# Side-chain swaps in a minibinder against MraZ

Target, the bacterial transcriptional regulator MraZ: MNQKFPQKHNNVFRGRYIHSIDGKGRLSIPNHFREVLKRKYKEEGIMLTSLGVSLVAYPLAEWSVIEEKVSKLPQIKPEVRKFQLLFISGAVECTFDKQGRILVPPALREHAGLKKDVIIAGMLNKFEIWDKGRWEKEMKLLTENFEEISNVIADLGL

Starting minibinder, 93 residues: SLTDEEMERKVKKFRKRAKKMTPDQRQLMINTLMAMPVNLLQRPDEDDGEVAPSPNPAVDAFMKDGGLTNLTPDEMKDATLLLIMVVLVLKDQ

Predicted complex (target, then binder):
């Protein structure tokens, strides 16, 4: 009878969208994701940074938690400083324009290899931004190397 | 609950393993392992064991199979630090 859905699970970033980035670096963020930011977080922007070969976007409130926890890691360790340089210091706050787009800074565009087709993937409390070609390569490599990755993680003894 | 010495031994063992990886394996491992400390850092202290999803369901399975659920705050700090250290070993290759 009814498949009416529901703003109830719309408090998280869910779903995968294919969008385009233009030559100036403008990228439309899905309306659903902007609504999550407005409703749950009361925010009109995101914090954007690099992650591996892609980008990750956080609500500002979620980013603040990350920053606080990073500050509690042993700061004297060079590895913590390097992590902060890679993940924290490169982060840029991006606000939405009137059309619901962000401007992806050139350094982050270059890092992620963003050309034209972009995948925006919801991750509950954050979302990721991938060059579509890199996304497809990553999924293939993960499938082909699943056992080796599993063995490496198991050997860490976490 | 890991001591500095235990952490160093794990990193040293991992470094030997990293030298045997192909460039594609190394980059995939960086991407996979980089997401894990970030997910731990984002997790609230009152975590109910729910793991943040990845675009790749196999990564989600690794997070659960690797025992990264139901950690105490001290265990989360130790796991986060170890994961940071091994990602950096891979990036220094």
């Amino acid at each position: 009878m009814n498949q009416k859905f529901p703003q109830k699970h719309n408090n998280v970033f869910r779903g995968r969208y294919i969008h385009s980035i233009d030559g100036k670096g403008r990228l439309s963020i899905p309306n659903h994701f902007r609504e999550v930011l407005k409703r749950k977080y009361k925010e009109e922007g995101i914090m954007l940074t690099s992650l591996g070969v892609s980008l990750v976007a956080y609500p500002l409130a979620e980013w603040s938690v990350i920053e606080e926890k990073v500050s509690k890691l042993p700061q004297i360790k060079p590895e913590v400083r390097k992590f902060q340089l890679l993940f924290i210091s490169g982060a840029v706050e991006c606000t939405f324009d009137k059309q619901g787009r962000i401007l992806v800074p050139p350094a982050l565009r270059e890092h992620a290899g963003l050309k034209k087709d972009v995948i925006i993937a919801g991750m509950l409390n954050k979302f990721e931004i991938w060059d579509k070609g890199r996304w497809e390569k990553e999924m293939k490599l993960l499938t082909e190397n699943f056992e080796e990755i599993s063995n490496v993680i198991a050997d860490l003894g976490l | 609950s890991l001591t500095d010495e235990e952490m160093e031994r794990k990193v040293k063992k991992f470094r030997k393993r990293a030298k045997k990886m192909t460039p594609d394996q190394r980059q995939l491992m960086i991407n996979t392992l980089m997401a894990m400390p970030v997910n731990l850092l984002q997790r609230p202290d009152e975590d109910d064991g729910e793991v943040a999803p990845s675009p790749n369901p196999a990564v989600d399975a690794f997070m659960k199979d690797g025992g990264l659920t139901n950690l105490t705050p001290d265990e989360m700090k130790d796991a986060t630090l170890l994961l940071i250290m091994v990602v950096l070993v891979l990036k220094d290759q």

The site was largely helical. One side ran from target Glu138 to Leu158 and included Leu142, Phe146 and Ile149. The other held target Leu51, Phe83 and Leu86, along with the charged Lys69, Glu79 and Lys82.

All structures and binding changes came from a prediction model, and none was measured in the lab. Each trial applied its swaps to the best binder so far, called the reference.

## 1. p.Leu68Val

With p.Leu68Val, predicted affinity stayed about level with the starting design. Binder Leu68, in a loop, had rested against target Leu158, whereas the shorter valine found no steady partner. That contact appeared dispensable, and the reference was unchanged.

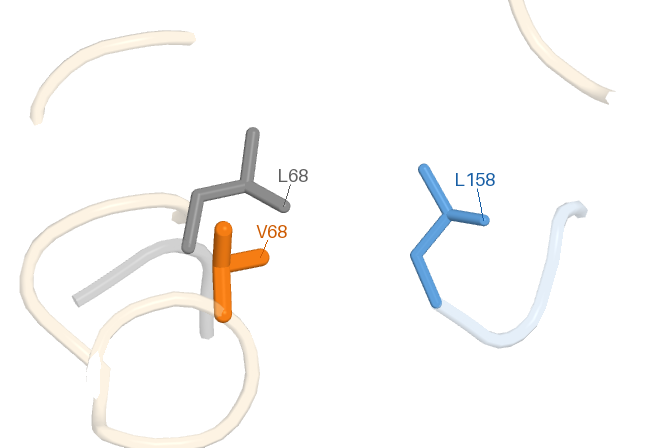
p.Leu68Val beside target Leu158, with the old side chain in gray, the new one in orange and the target in blue. These views use one predicted model apiece and draw its polar contacts as dashes; the discussion ignores those that don't recur across predictions.

## 2. p.Asn56Met

The loop swap p.Asn56Met had a neutral predicted effect and was not kept. Asparagine and methionine both lay against target Leu142, so the more hydrophobic side chain reached no new partner.

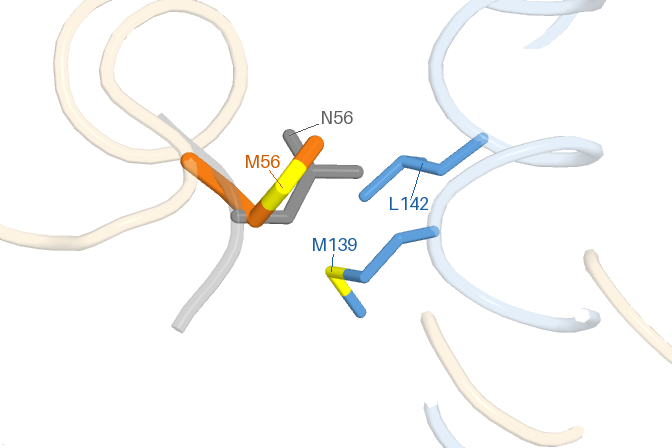
p.Asn56Met with target Met139 and Leu142.

## 3. p.Met34Gln

Computed binding hardly moved with p.Met34Gln in helix 2. Methionine had contacted target Leu51 and Phe83. Glutamine kept Leu51, gave up Phe83 and hydrogen-bonded to the backbone of target Gly52. The polar bond may have offset lost packing, and the reference stood.

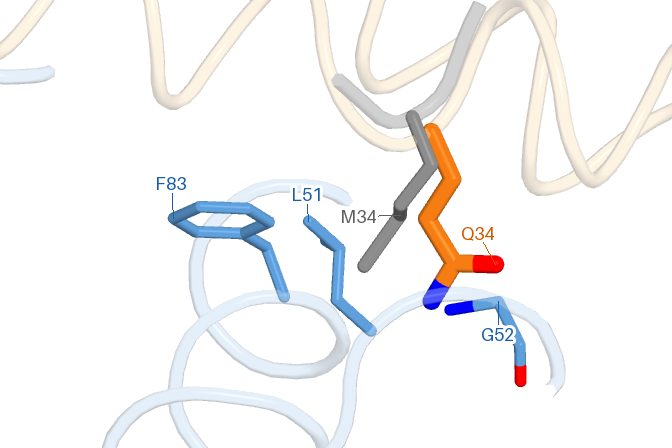
p.Met34Gln with target Leu51, Gly52 and Phe83.

## 4. p.Leu28Asp

Predicted affinity fell sharply with p.Leu28Asp, which was dropped. Binder Leu28, in helix 2, had nestled among target Leu141, Leu142, Asn145 and Ile149. The variant could not be placed reliably on the target, so its contacts were unknown. Burying a short, charged side chain in this mostly hydrophobic patch was probably too costly.

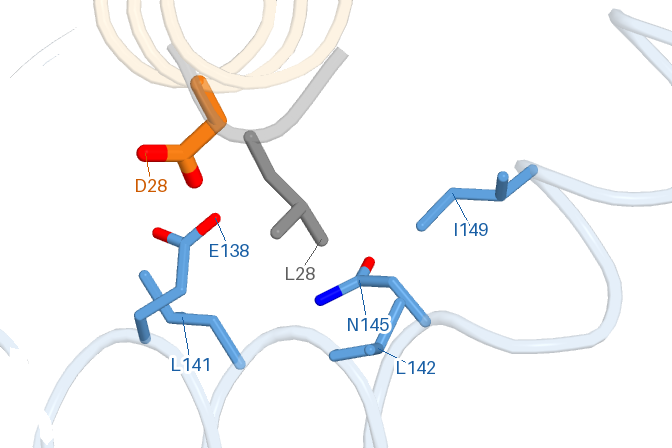
p.Leu28Asp laid onto the reference pose, with target Glu138, Leu141, Leu142, Asn145 and Ile149.

## 5. p.Leu28Phe

At the same position, p.Leu28Phe was inferior by the score, and leucine stayed. The ring retained leucine's partners and added target Glu138, while binder Asp24 lost touch with target Leu141. Hydrophobicity alone was apparently insufficient, and the patch may suit an aliphatic chain better than a bulky, rigid ring.

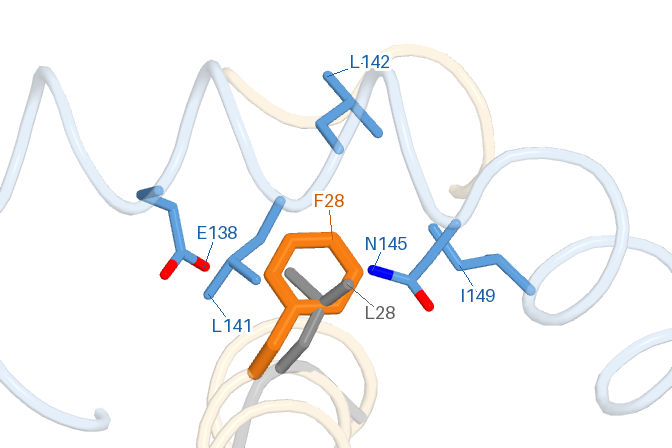
p.Leu28Phe among target Glu138, Leu141, Leu142, Asn145 and Ile149.

## 6. p.Leu88Phe

With p.Leu88Phe in helix 4, the modelled interface improved. Leucine had leaned on target Glu79 and Lys82. Phenylalanine kept these and extended to target Phe83 and Leu86, while binder Leu81 picked up target Pro74. The larger ring probably helped by reaching hydrophobic surface that leucine had missed. This variant became the reference.

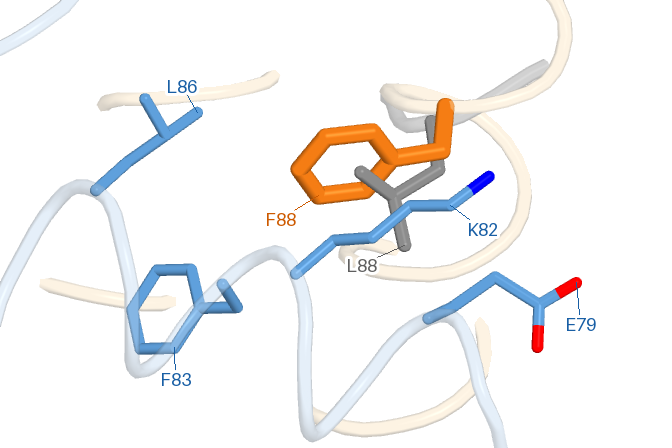
p.Leu88Phe with target Glu79, Lys82, Phe83 and Leu86.

## 7. p.Asp65Ala

The swap p.Asp65Ala in helix 3 was comparable to the new reference by the score and was set aside. Aspartate had held no steady target contact, and alanine only grazed target Ala154. Neither seemed to contribute much in this setting.

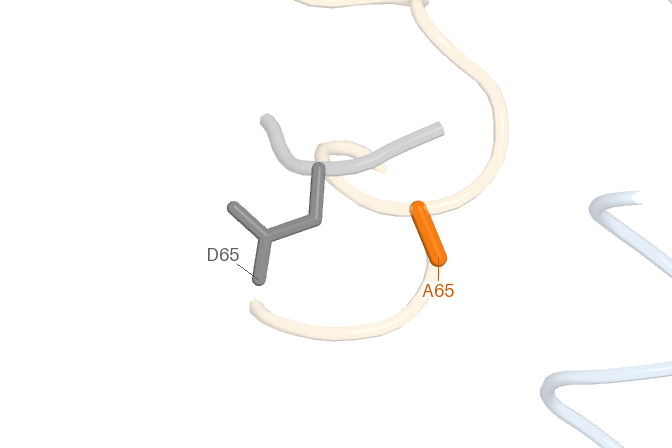
p.Asp65Ala, with no target residue close enough to be drawn.

## 8. p.Lys91Glu and p.Asp92Glu

Together, p.Lys91Glu and p.Asp92Glu left computed binding about the same and were not retained. At the end of helix 4, binder Lys91 had brushed target Leu86, and binder Asp92 had formed a salt bridge with target Lys82. Neither glutamate engaged the target steadily. The bridge seemed to be worth little, as is common for ion pairs near a chain end.

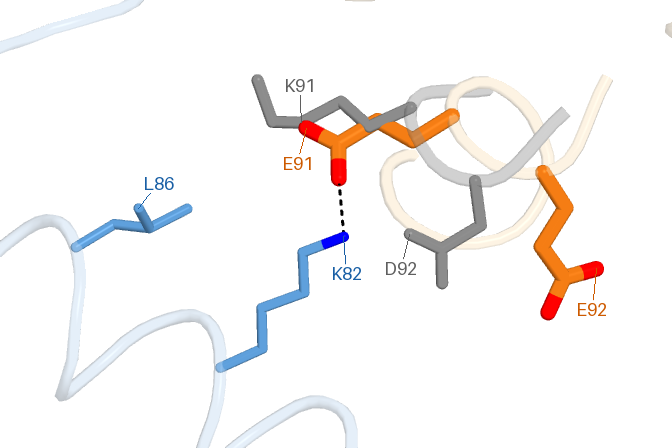
p.Lys91Glu and p.Asp92Glu with target Lys82 and Leu86.

## 9. p.Ser54Glu and p.Gly66Glu

The predicted effect of p.Ser54Glu with p.Gly66Glu was negative, so the reference stood. Neither binder Ser54, in a loop, nor Gly66, in helix 3, had made a steady target contact. The glutamates skimmed target Met123 and Ile153, respectively. Charge beside hydrophobic residues, or the loss of glycine's backbone freedom, could have been responsible, but the trial did not separate the swaps.

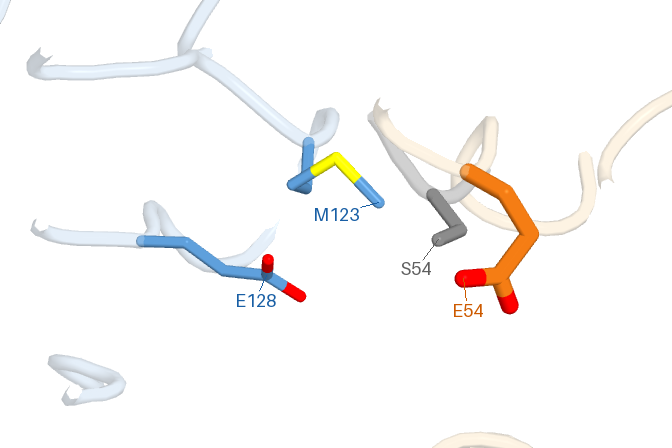
p.Ser54Glu with target Met123 and Glu128.

## 10. p.Pro37Ile

With p.Pro37Ile in helix 2, predicted affinity rose. Proline had lacked a steady partner, whereas isoleucine settled against target Phe83. Hydrogen bonds also appeared between the binder's Leu40 backbone and target Lys69, and between binder Gln42 and target Glu62. The gain may have come from added hydrophobic packing, from restoring the backbone amide hydrogen that proline lacks, or from both. The swap joined Phe88 in the reference.

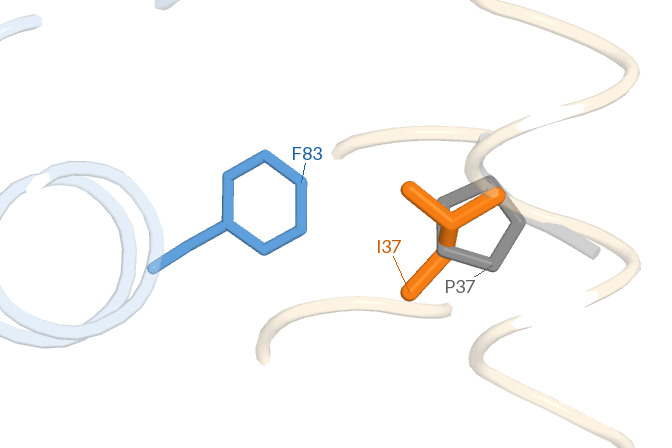
p.Pro37Ile beside target Phe83.

## 11. p.Arg43Asp

The charge reversal p.Arg43Asp left the modelled interface about as good as before and was not adopted. This loop position had hydrogen-bonded to target Lys69 through its backbone. Aspartate instead formed a salt bridge with that lysine and touched target Val65. The hydrogen bonds gained in trial 10 disappeared, so the rearrangement may have been an even trade.

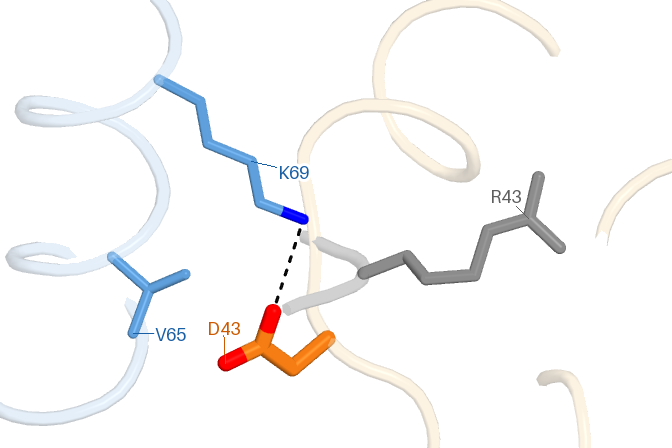
p.Arg43Asp with target Val65 and Lys69.

## 12. p.Ala58Ser

Predicted affinity held steady with p.Ala58Ser in helix 3. Alanine had sat against target Phe146, and serine touched both that ring and target Leu142, while contacts from the neighbouring binder loop shifted. Either small side chain appeared to fit, and alanine remained.

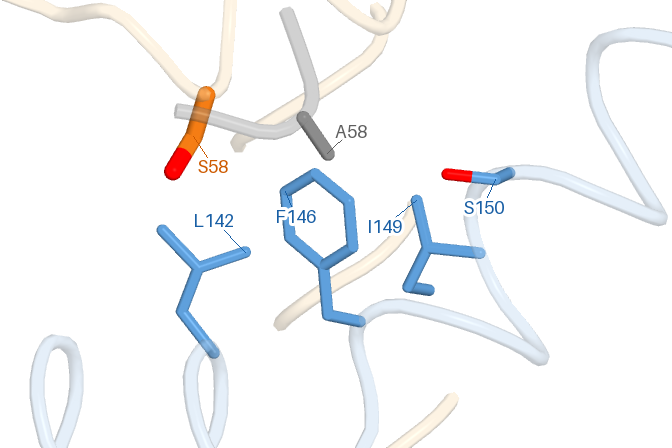
p.Ala58Ser with target Leu142, Phe146, Ile149 and Ser150.

## 13. p.Ala79Val

In helix 4, p.Ala79Val had no clear predicted effect and was not carried forward. Valine turned alanine's glancing contact with target Leu158 into fuller packing, but binder Leu82 lost its contact with the same residue. One hydrophobic contact seemed simply to replace another.

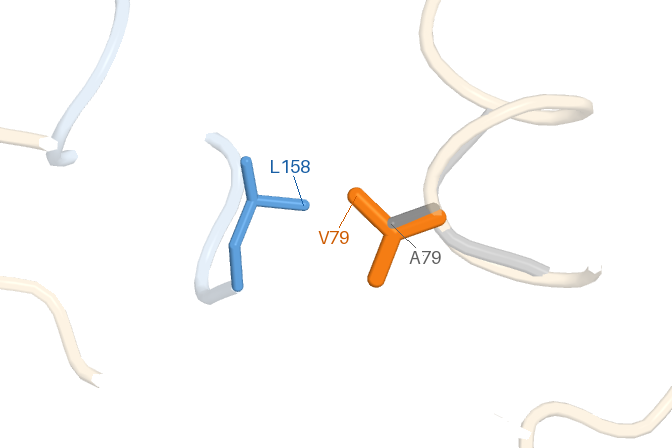
p.Ala79Val beside target Leu158.

## 14. p.Leu28Met and p.Pro57Glu

The pair p.Leu28Met and p.Pro57Glu roughly tied with the reference by the score, and neither was kept. Methionine preserved contact with target Leu141, Leu142, Asn145 and Ile149, though not with Glu138, which leucine had also reached in this reference. In helix 3, binder Pro57 had lightly touched target Leu142 and Phe146, while glutamate made no lasting contact. The result fitted a preference for flexible, nonaromatic hydrophobic chains at position 28, although opposing effects of the swaps could not be excluded.

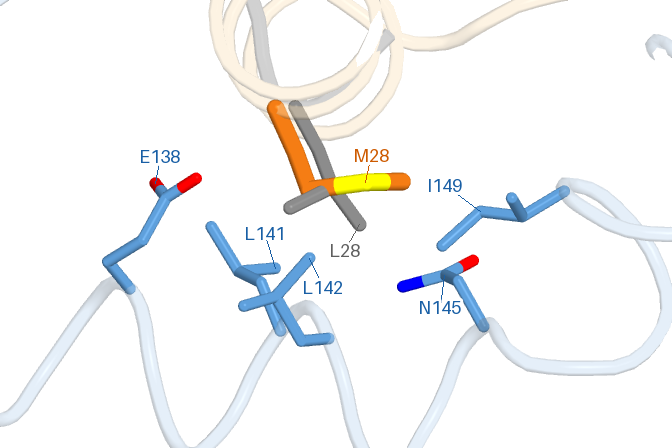
p.Leu28Met among target Glu138, Leu141, Leu142, Asn145 and Ile149.

## 15. p.Pro55Gly and p.Met85Arg

When p.Pro55Gly was combined with p.Met85Arg, computed binding went up, and both entered the reference. The loop proline had lain against target Met123, Glu128 and Trp135, whereas glycine only brushed target Gly122, Met123 and Leu124. In helix 4, arginine rested on target Glu79 as methionine had.

Elsewhere, binder Phe62 gained target Leu142 and Phe146, binder Met34 gained target Leu86, and binder Gln42 lost contacts. A looser loop may have let the helices settle. Arginine might also have complemented the acidic Glu79, though no salt bridge was seen. Neither swap could be credited alone.

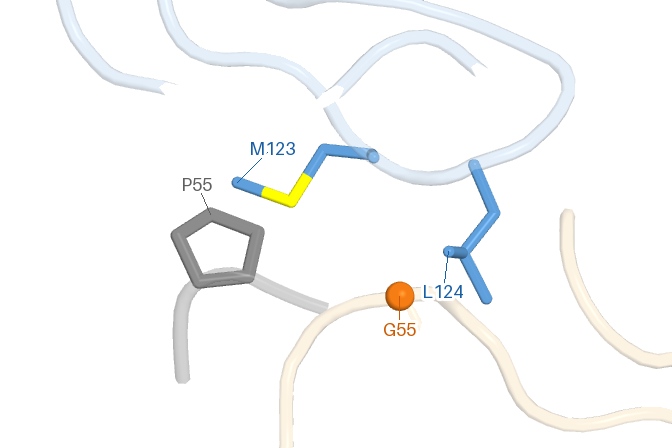
p.Pro55Gly, with the old binder laid onto the new pose, beside target Met123 and Leu124.

## 16. p.Phe14Met

After p.Phe14Met in helix 1, predicted affinity was essentially unchanged, and phenylalanine stayed. Both side chains covered target Val152 and Leu156, suggesting that this surface did not require an aromatic ring.

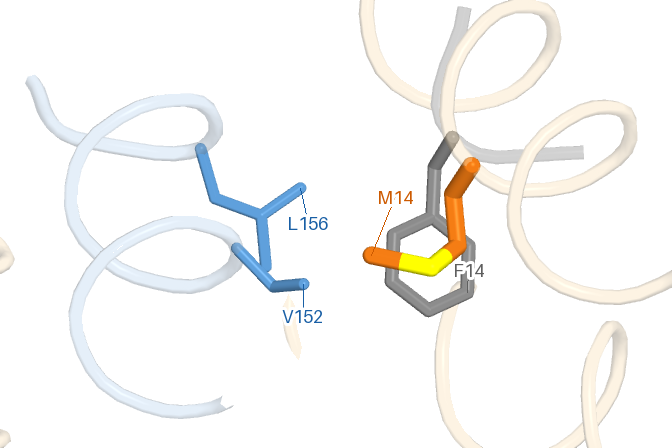
p.Phe14Met with target Val152 and Leu156.

## The resulting design

The best design, from trial 15, carried p.Pro37Ile, p.Pro55Gly, p.Met85Arg and p.Leu88Phe. It was far superior to the start by the score, and its interface was predicted with confidence.

Final sequence: SLTDEEMERKVKKFRKRAKKMTPDQRQLMINTLMAMIVNLLQRPDEDDGEVAPSGNPAVDAFMKDGGLTNLTPDEMKDATLLLIRVVFVLKDQ

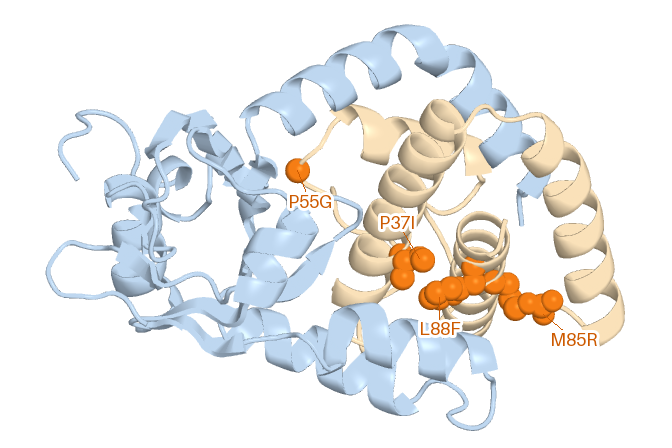
The whole final complex, with the target in pale blue, the binder in pale orange and side chains that differ from the start as orange spheres.

## What MraZ wants from a binder

The predictions favored hydrophobic coverage of both sides of the site. Around target Phe83, they preferred isoleucine to proline at binder position 37 and phenylalanine to leucine at 88, alongside binder Met34, Leu41 and Ile84. Around target Leu142 and Ile149, they favored a medium-sized aliphatic chain at binder position 28, with methionine tolerated in a paired swap. Binder Phe62 also covered this side, although it, Leu41 and Ile84 were never varied. Binder position 14 accepted phenylalanine or methionine, and Gly55 and Arg85 were favored as a pair.

Making or removing salt bridges at binder positions 43 and 92 changed little in computed binding. The predictions argued against aspartate at position 28 above all, and also against phenylalanine there and the combination of glutamates at 54 and 66.